A proline sits in a loop of the target, a prevent-host-death protein from Actinomycetes, with leucines on either side and an acidic helix nearby. This is the site facing a 70-residue minibinder. All structures and binding outcomes here are computed predictions, not measurements.

Target sequence: MAVHYDSYTDARAHLKDLLDAAERGRVATVRRDARTTAVVDRERLRYFLTSVCHSKAEVVAEAGGWSVFIPGLPLAADGATFDEAVDEMVDALREYADDWQDHLLDAPNHANNWGLVQLIVLSDDDQLREWLIGAGR

Starting binder: SRRVFEAVKEALIRTVEEFIEADPGDAVLHFTLRLIKKARSFEGLRQLAKLLEEDYPGFEFDVEEEIRLR

Each round makes one or two swaps in the template, the best binder so far. Residues belong to the binder unless identified as the target's.

Round 1. In helix 2, F31 rests against target P74, L75, E95 and Y96, and L35 touches target L75. Would the F31Y, L35G variant be a stronger or a weaker candidate for binding?

Result: Weaker, the prediction suggests. No reliable bound arrangement emerges, so there are no new contacts to read. Glycine may destabilize the helix, but this round cannot separate the swaps.

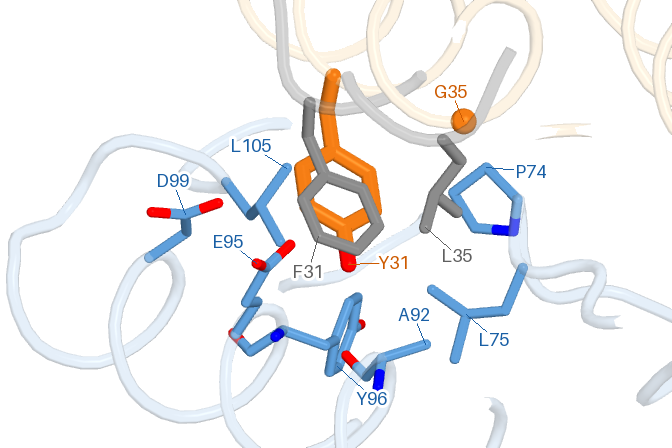
F31Y and L35G near target P74, L75, E95 and Y96, with old side chains gray, new ones orange and target residues blue. Each close-up shows one of several predicted models, with close polar atoms joined by dashes; the text goes by what most predictions agree on, which may be fewer bonds.

Round 2. L35 touches target L75, while the loop residue R40 lies against target D78 and hydrogen-bonds to it through the backbone. Do L35Y and R40Y make the binder stickier?

Result: No, it is predicted to be less sticky. Its placement on the target becomes uncertain. Either ring might fit poorly, or the arginine might be missed on this acidic surface.

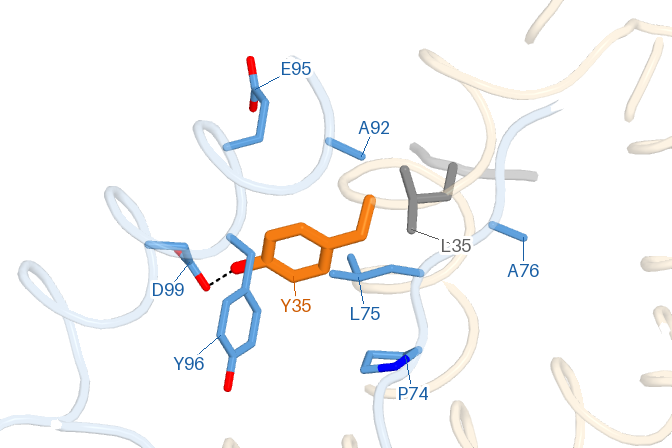
L35Y beside target L75, A76, A92 and E95.

Round 3. F31 meets target P74, L75, E95 and Y96, sharing target L75 with L35. Could F31Y with L35M give a tighter hold?

Result: Yes, a tighter predicted hold, and this becomes the template. Y31 contacts target P74, E95, Y96 and D99, M35 leans on target E95, and D55 gains a hydrogen bond to target N109. Neither swap can claim the gain alone, though comparison with round 1 favors methionine over glycine.

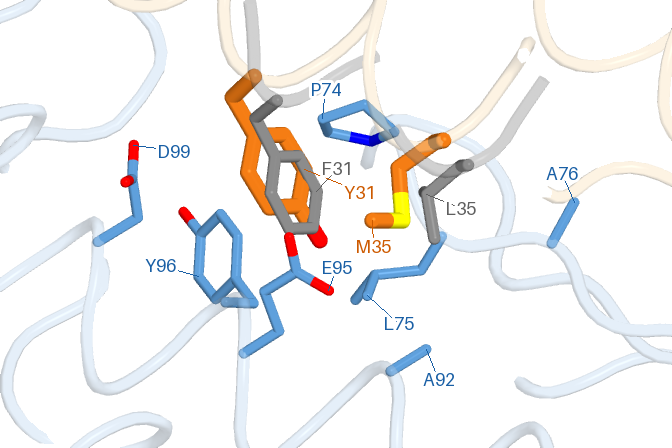
F31Y and L35M among target P74, L75, E95, Y96 and D99.

Round 4. K38, in helix 2, forms a salt bridge with target E95. Does K38R impair binding?

Result: No, predicted binding is left intact, and the template stays. Arginine makes the same bridge, so the two positive side chains appear interchangeable here.

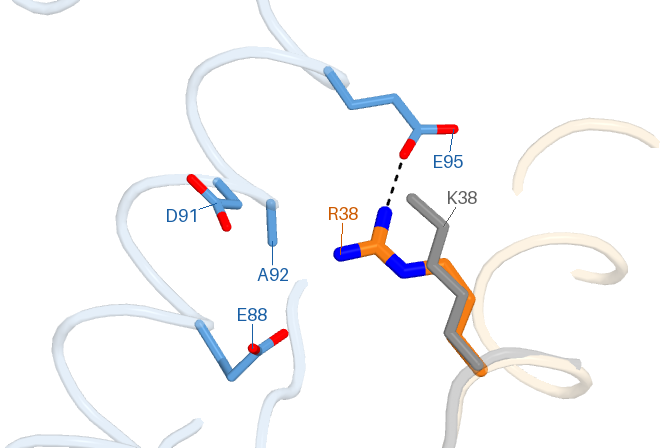
K38R with target E88, D91, A92 and E95.

Round 5. L51, in helix 3, lies along the target loop of G72, L73 and P74. Would L51Y make a stronger or a weaker candidate?

Result: Stronger, by prediction, and Y51 is carried forward. The tyrosine keeps the loop contacts and adds a hydrogen bond to target H110, while E43 loses its backbone bond to target E62. A ring that covers the loop and offers a hydroxyl beyond it plausibly explains the gain.

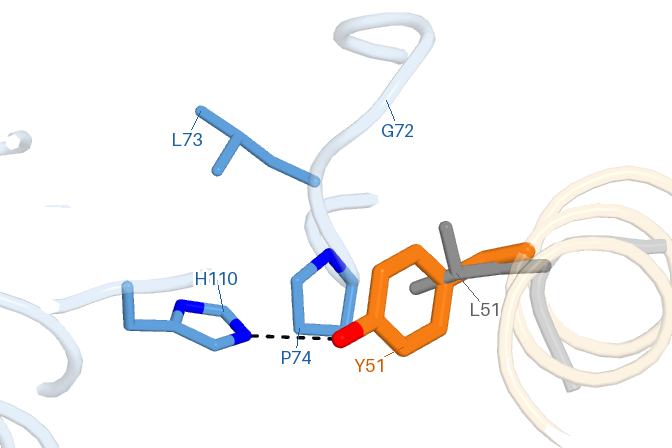
L51Y against target G72, L73, P74 and H110.

Round 6. E43, in helix 3, touches target S67 and F69 and sits near the like charge of target E62. Does E43D make the binder stickier?

Result: No, it is modelled as less sticky, so E43 stays. The shorter aspartate loses both packing contacts but remains close to target E62, probably keeping the repulsion without the compensation.

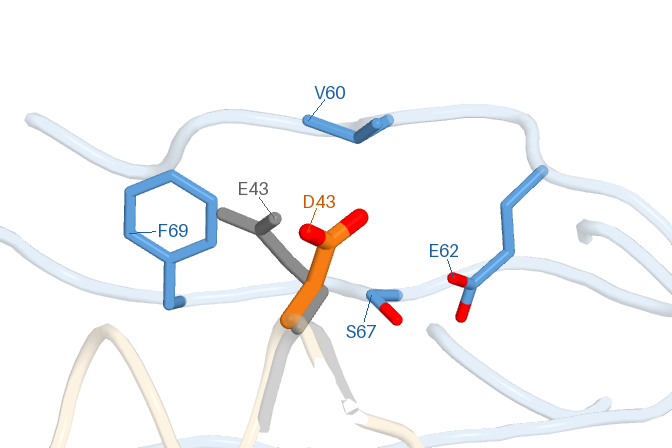
E43D near target E62, S67 and F69.

Round 7. D55, in helix 3, hydrogen-bonds to target N109. Could D55E tighten the hold?

Result: No, the computed hold stays similar, and the template keeps D55. Glutamate makes the same bond, and its extra length seems to add nothing.

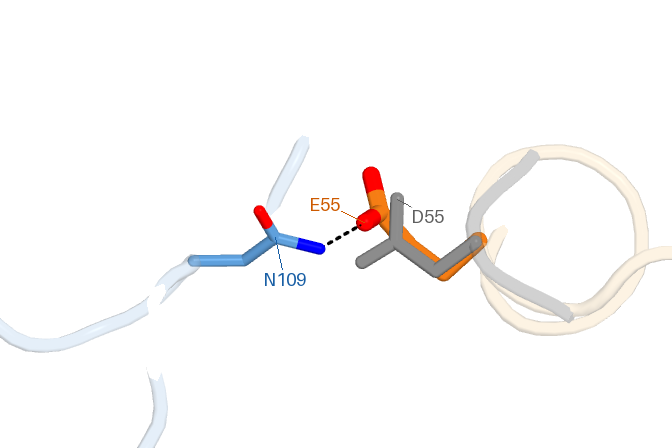
D55E beside target N109.

Round 8. K38 pairs its positive charge with target E95. Does K38N impair binding?

Result: No, binding is predicted to stay about the same, and K38 remains. Asparagine makes no lasting contact with the target. The bridge seems dispensable, perhaps because R34 also pairs with target E95.

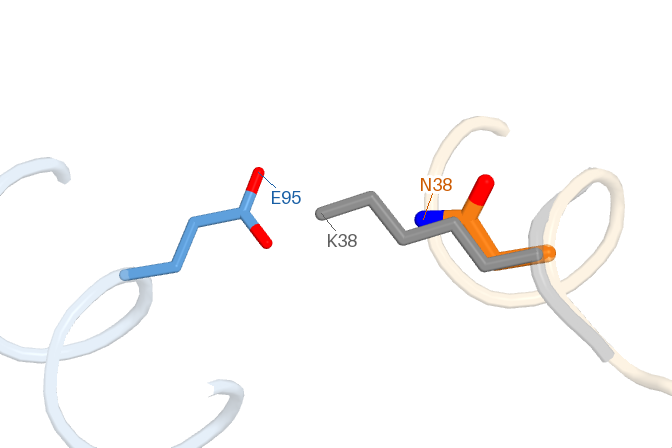
K38N beside target E95.

Round 9. R34, in helix 2, forms salt bridges with target E95 and D99. Would R34K make a stronger or a weaker candidate?

Result: Neither; it is predicted to be equivalent, and R34 stays. Lysine preserves both bridges and lies against target E95, apparently doing the same job.

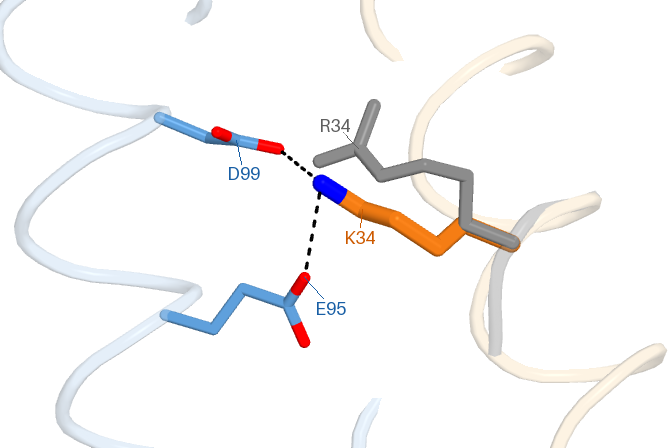
R34K with target E95 and D99.

Round 10. L48, in helix 3, nestles against target P74 and A76. Does L48K make the binder stickier?

Result: No, far less sticky in the prediction, and the swap is dropped. The binder finds no convincing position on the target. A likely reason is the cost of burying a charge against nonpolar residues.

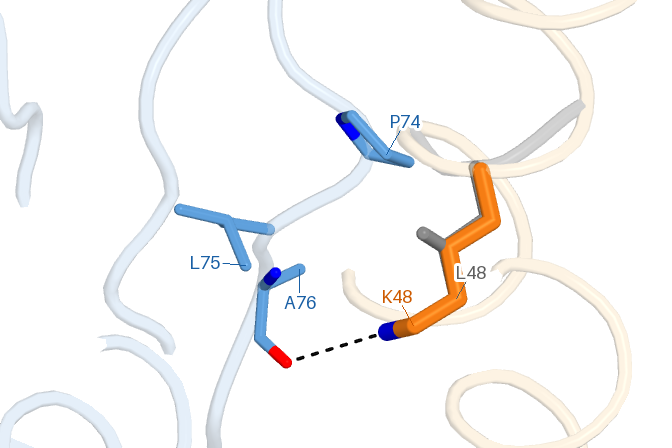
L48K facing target P74, L75 and A76.

Round 11. M35 now only grazes target P74, A76, A92 and E95. Could M35D give a tighter hold?

Result: No, the predicted hold is far looser, so M35 stays. There is no dependable structure to inspect. Aspartate may be repelled by target E95, poorly hydrated in this space, or unfavorable for the helix.

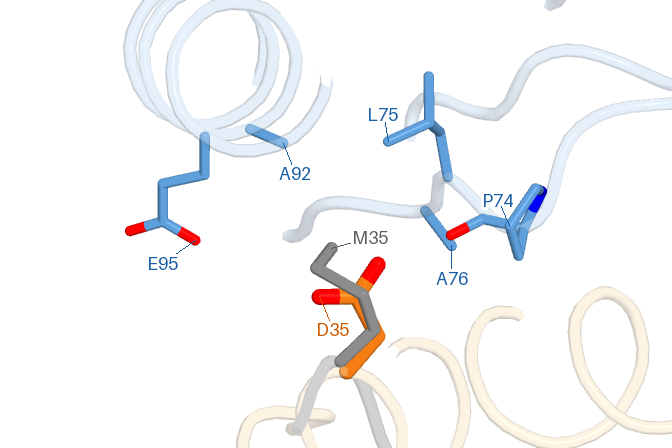
M35D among target P74, A76, A92 and E95.

Round 12. Y31 touches target P74, E95, Y96, D99 and L104 and hydrogen-bonds to the backbone of target A92. Does Y31F, which restores the starting residue, impair binding?

Result: No, it greatly improves predicted binding, and F31 joins M35 and Y51 in the template. The ring gives up the hydrogen bond and target L104 but regains target L75, while M35 settles against target E95. The hydroxyl may have kept the ring from its best fit. This also hints that methionine drove the gain in round 3, although the template has changed since.

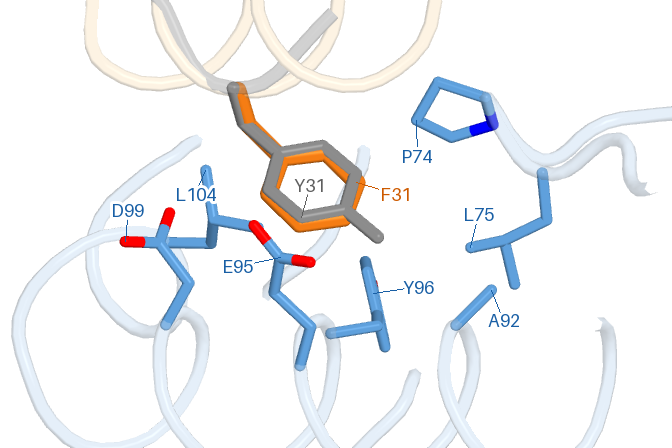
Y31F among target P74, L75, A92, E95, Y96 and D99.

Round 13. S41, in the loop before helix 3, hydrogen-bonds to target S67 and D78. Would S41Y make a stronger or a weaker candidate?

Result: Neither; the two look equivalent as modelled, and S41 stays. Tyrosine contacts target E62, G64, G65 and D78, bonding to the backbone of target G64 and, through its own backbone, to target D78. R40 gains salt bridges to target D78 and E84. The lost bond to target S67, and M35's lost contact with target E95, may offset these additions.

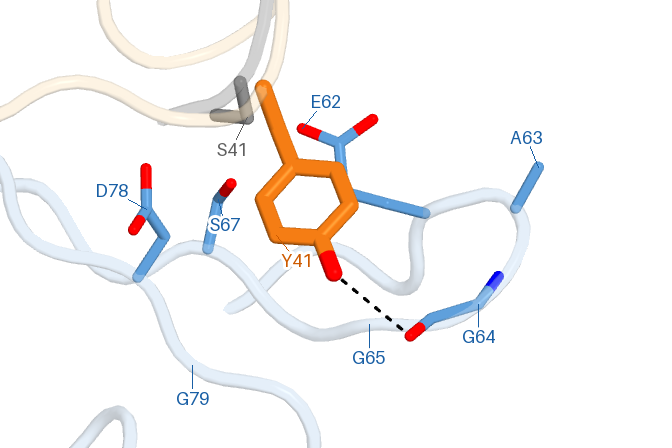
S41Y near target E62, G64, G65, S67 and D78.

Round 14. M35 leans on target E95. Does M35R make the binder stickier?

Result: No, it is predicted to be about equally sticky, and the template is unchanged. Arginine bridges to target E88 and E95, touches target A92 and hydrogen-bonds to the backbone of target A76. These interactions may only repay the cost of drawing its charge out of water.

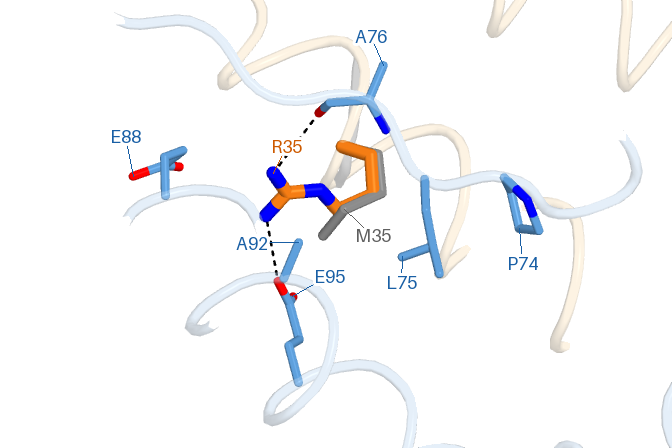
M35R with target A76, E88, A92 and E95.

Round 15. R34 bridges to target E95 and D99. R40 lies against target D78, shares backbone hydrogen bonds with it and bridges to target E88. Could R34N with R40Y tighten the hold?

Result: No, the computed hold is far looser, and neither swap is kept. The bound arrangement cannot be trusted. Removing two positive charges opposite an acidic surface is a plausible cause, but this round cannot apportion the loss.

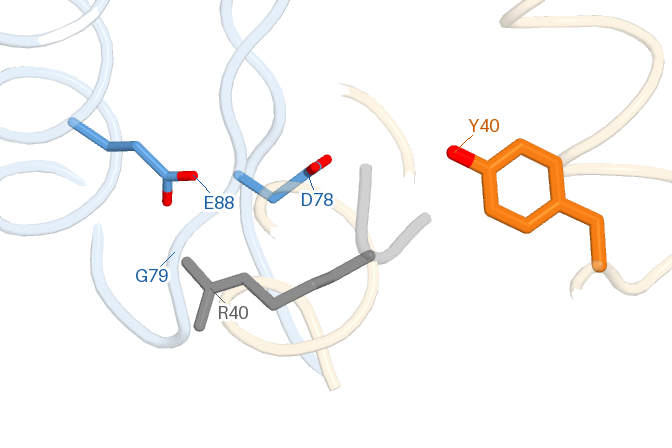
R40Y near target D78, G79 and E88, with the variant laid onto the template's pose.

Round 16. M35 rests its long side chain on target E95. Does M35A impair binding?

Result: No, binding is expected to remain intact, and M35 stays. Alanine merely brushes target P74, so bulk seems unnecessary here. The earlier trouble with variants carrying glycine or aspartate more likely reflects helix stability or charge.

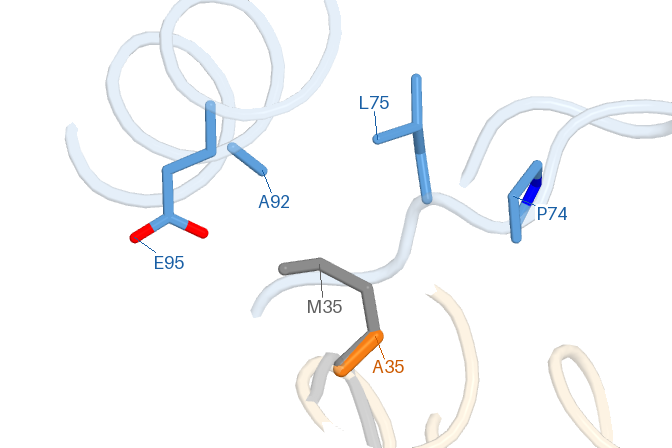
M35A near target P74, L75, A92 and E95.

Round 17. R34 pairs with target E95 and D99. Would R34N alone make a stronger or a weaker candidate?

Result: Neither; predicted binding is equivalent, and R34 stays. Asparagine trades the salt bridges for a hydrogen bond to target E95. This points to R40Y, alone or in combination with R34N, as the source of the large loss in round 15.

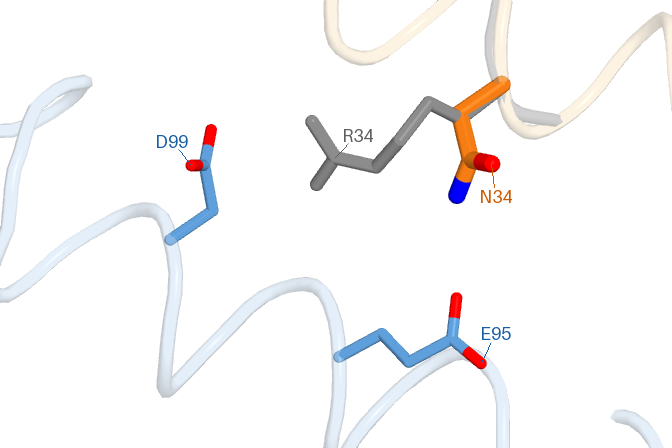
R34N beside target E95 and D99.

Round 18. M35 touches target E95, while Y51 covers target G72, L73 and P74 and bonds to target H110. Do M35F and Y51T make the binder stickier?

Result: No, less sticky by prediction, so the template stands. F35 contacts target L75, A92 and E95, and D55 comes to rest on target N109. T51 touches target L73 and P74 and bonds to the former's backbone, but no longer reaches target G72 or H110. That shorter reach may explain the decline, though neither swap is tested alone.

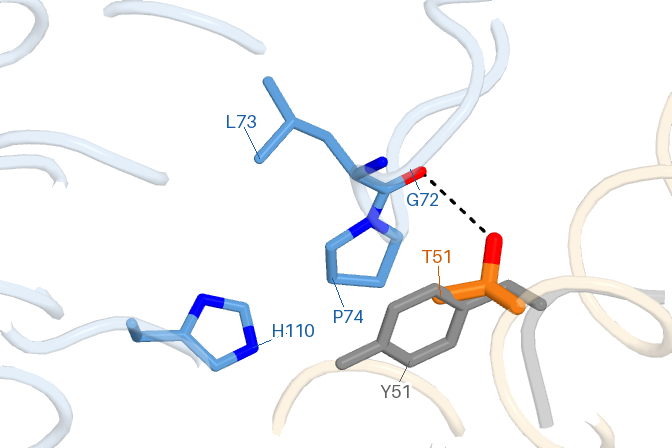
Y51T against target G72, L73, P74 and H110.

The best design overall carries L35M and L51Y, with F31 as at the start. It is predicted to bind far better than the starting binder, and its interface is modelled with confidence.

Final binder: SRRVFEAVKEALIRTVEEFIEADPGDAVLHFTLRMIKKARSFEGLRQLAKYLEEDYPGFEFDVEEEIRLR

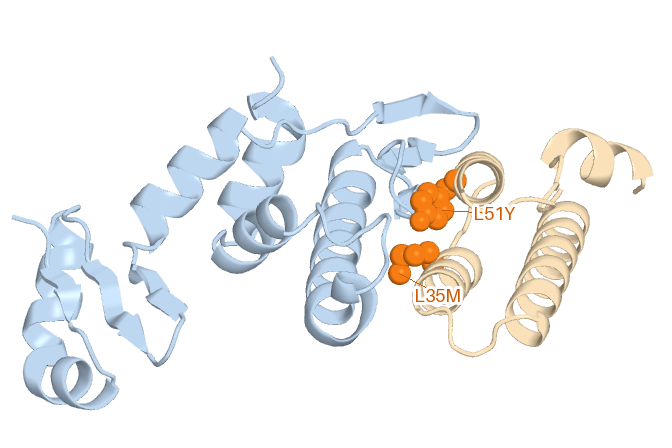
The whole final complex, with the target pale blue, the binder pale orange and the L35M and L51Y side chains as orange spheres.

What does this target want from a binder? The predictions favor nonpolar packing around target P74, supplied by positions 31, 48 and 51. Phenylalanine suits position 31 much better than tyrosine, and leucine suits 48 much better than lysine. At 51 they favor tyrosine, which covers the target loop and reaches target H110.

Around that core, they favor keeping arginine at 40, beside target D78 and E88, although it is only ever replaced alongside another swap. Glutamate at 43 reaches packing contacts that aspartate misses. Position 35 accepts methionine, alanine or arginine, but aspartate is best avoided there, and probably glycine too.

Positions 34 and 38 can each give up their salt bridges with little predicted effect, and positions 41 and 55 tolerate the swaps tried. Extra polar contacts, as with Y41 or R35, do not by themselves promise a tighter predicted hold.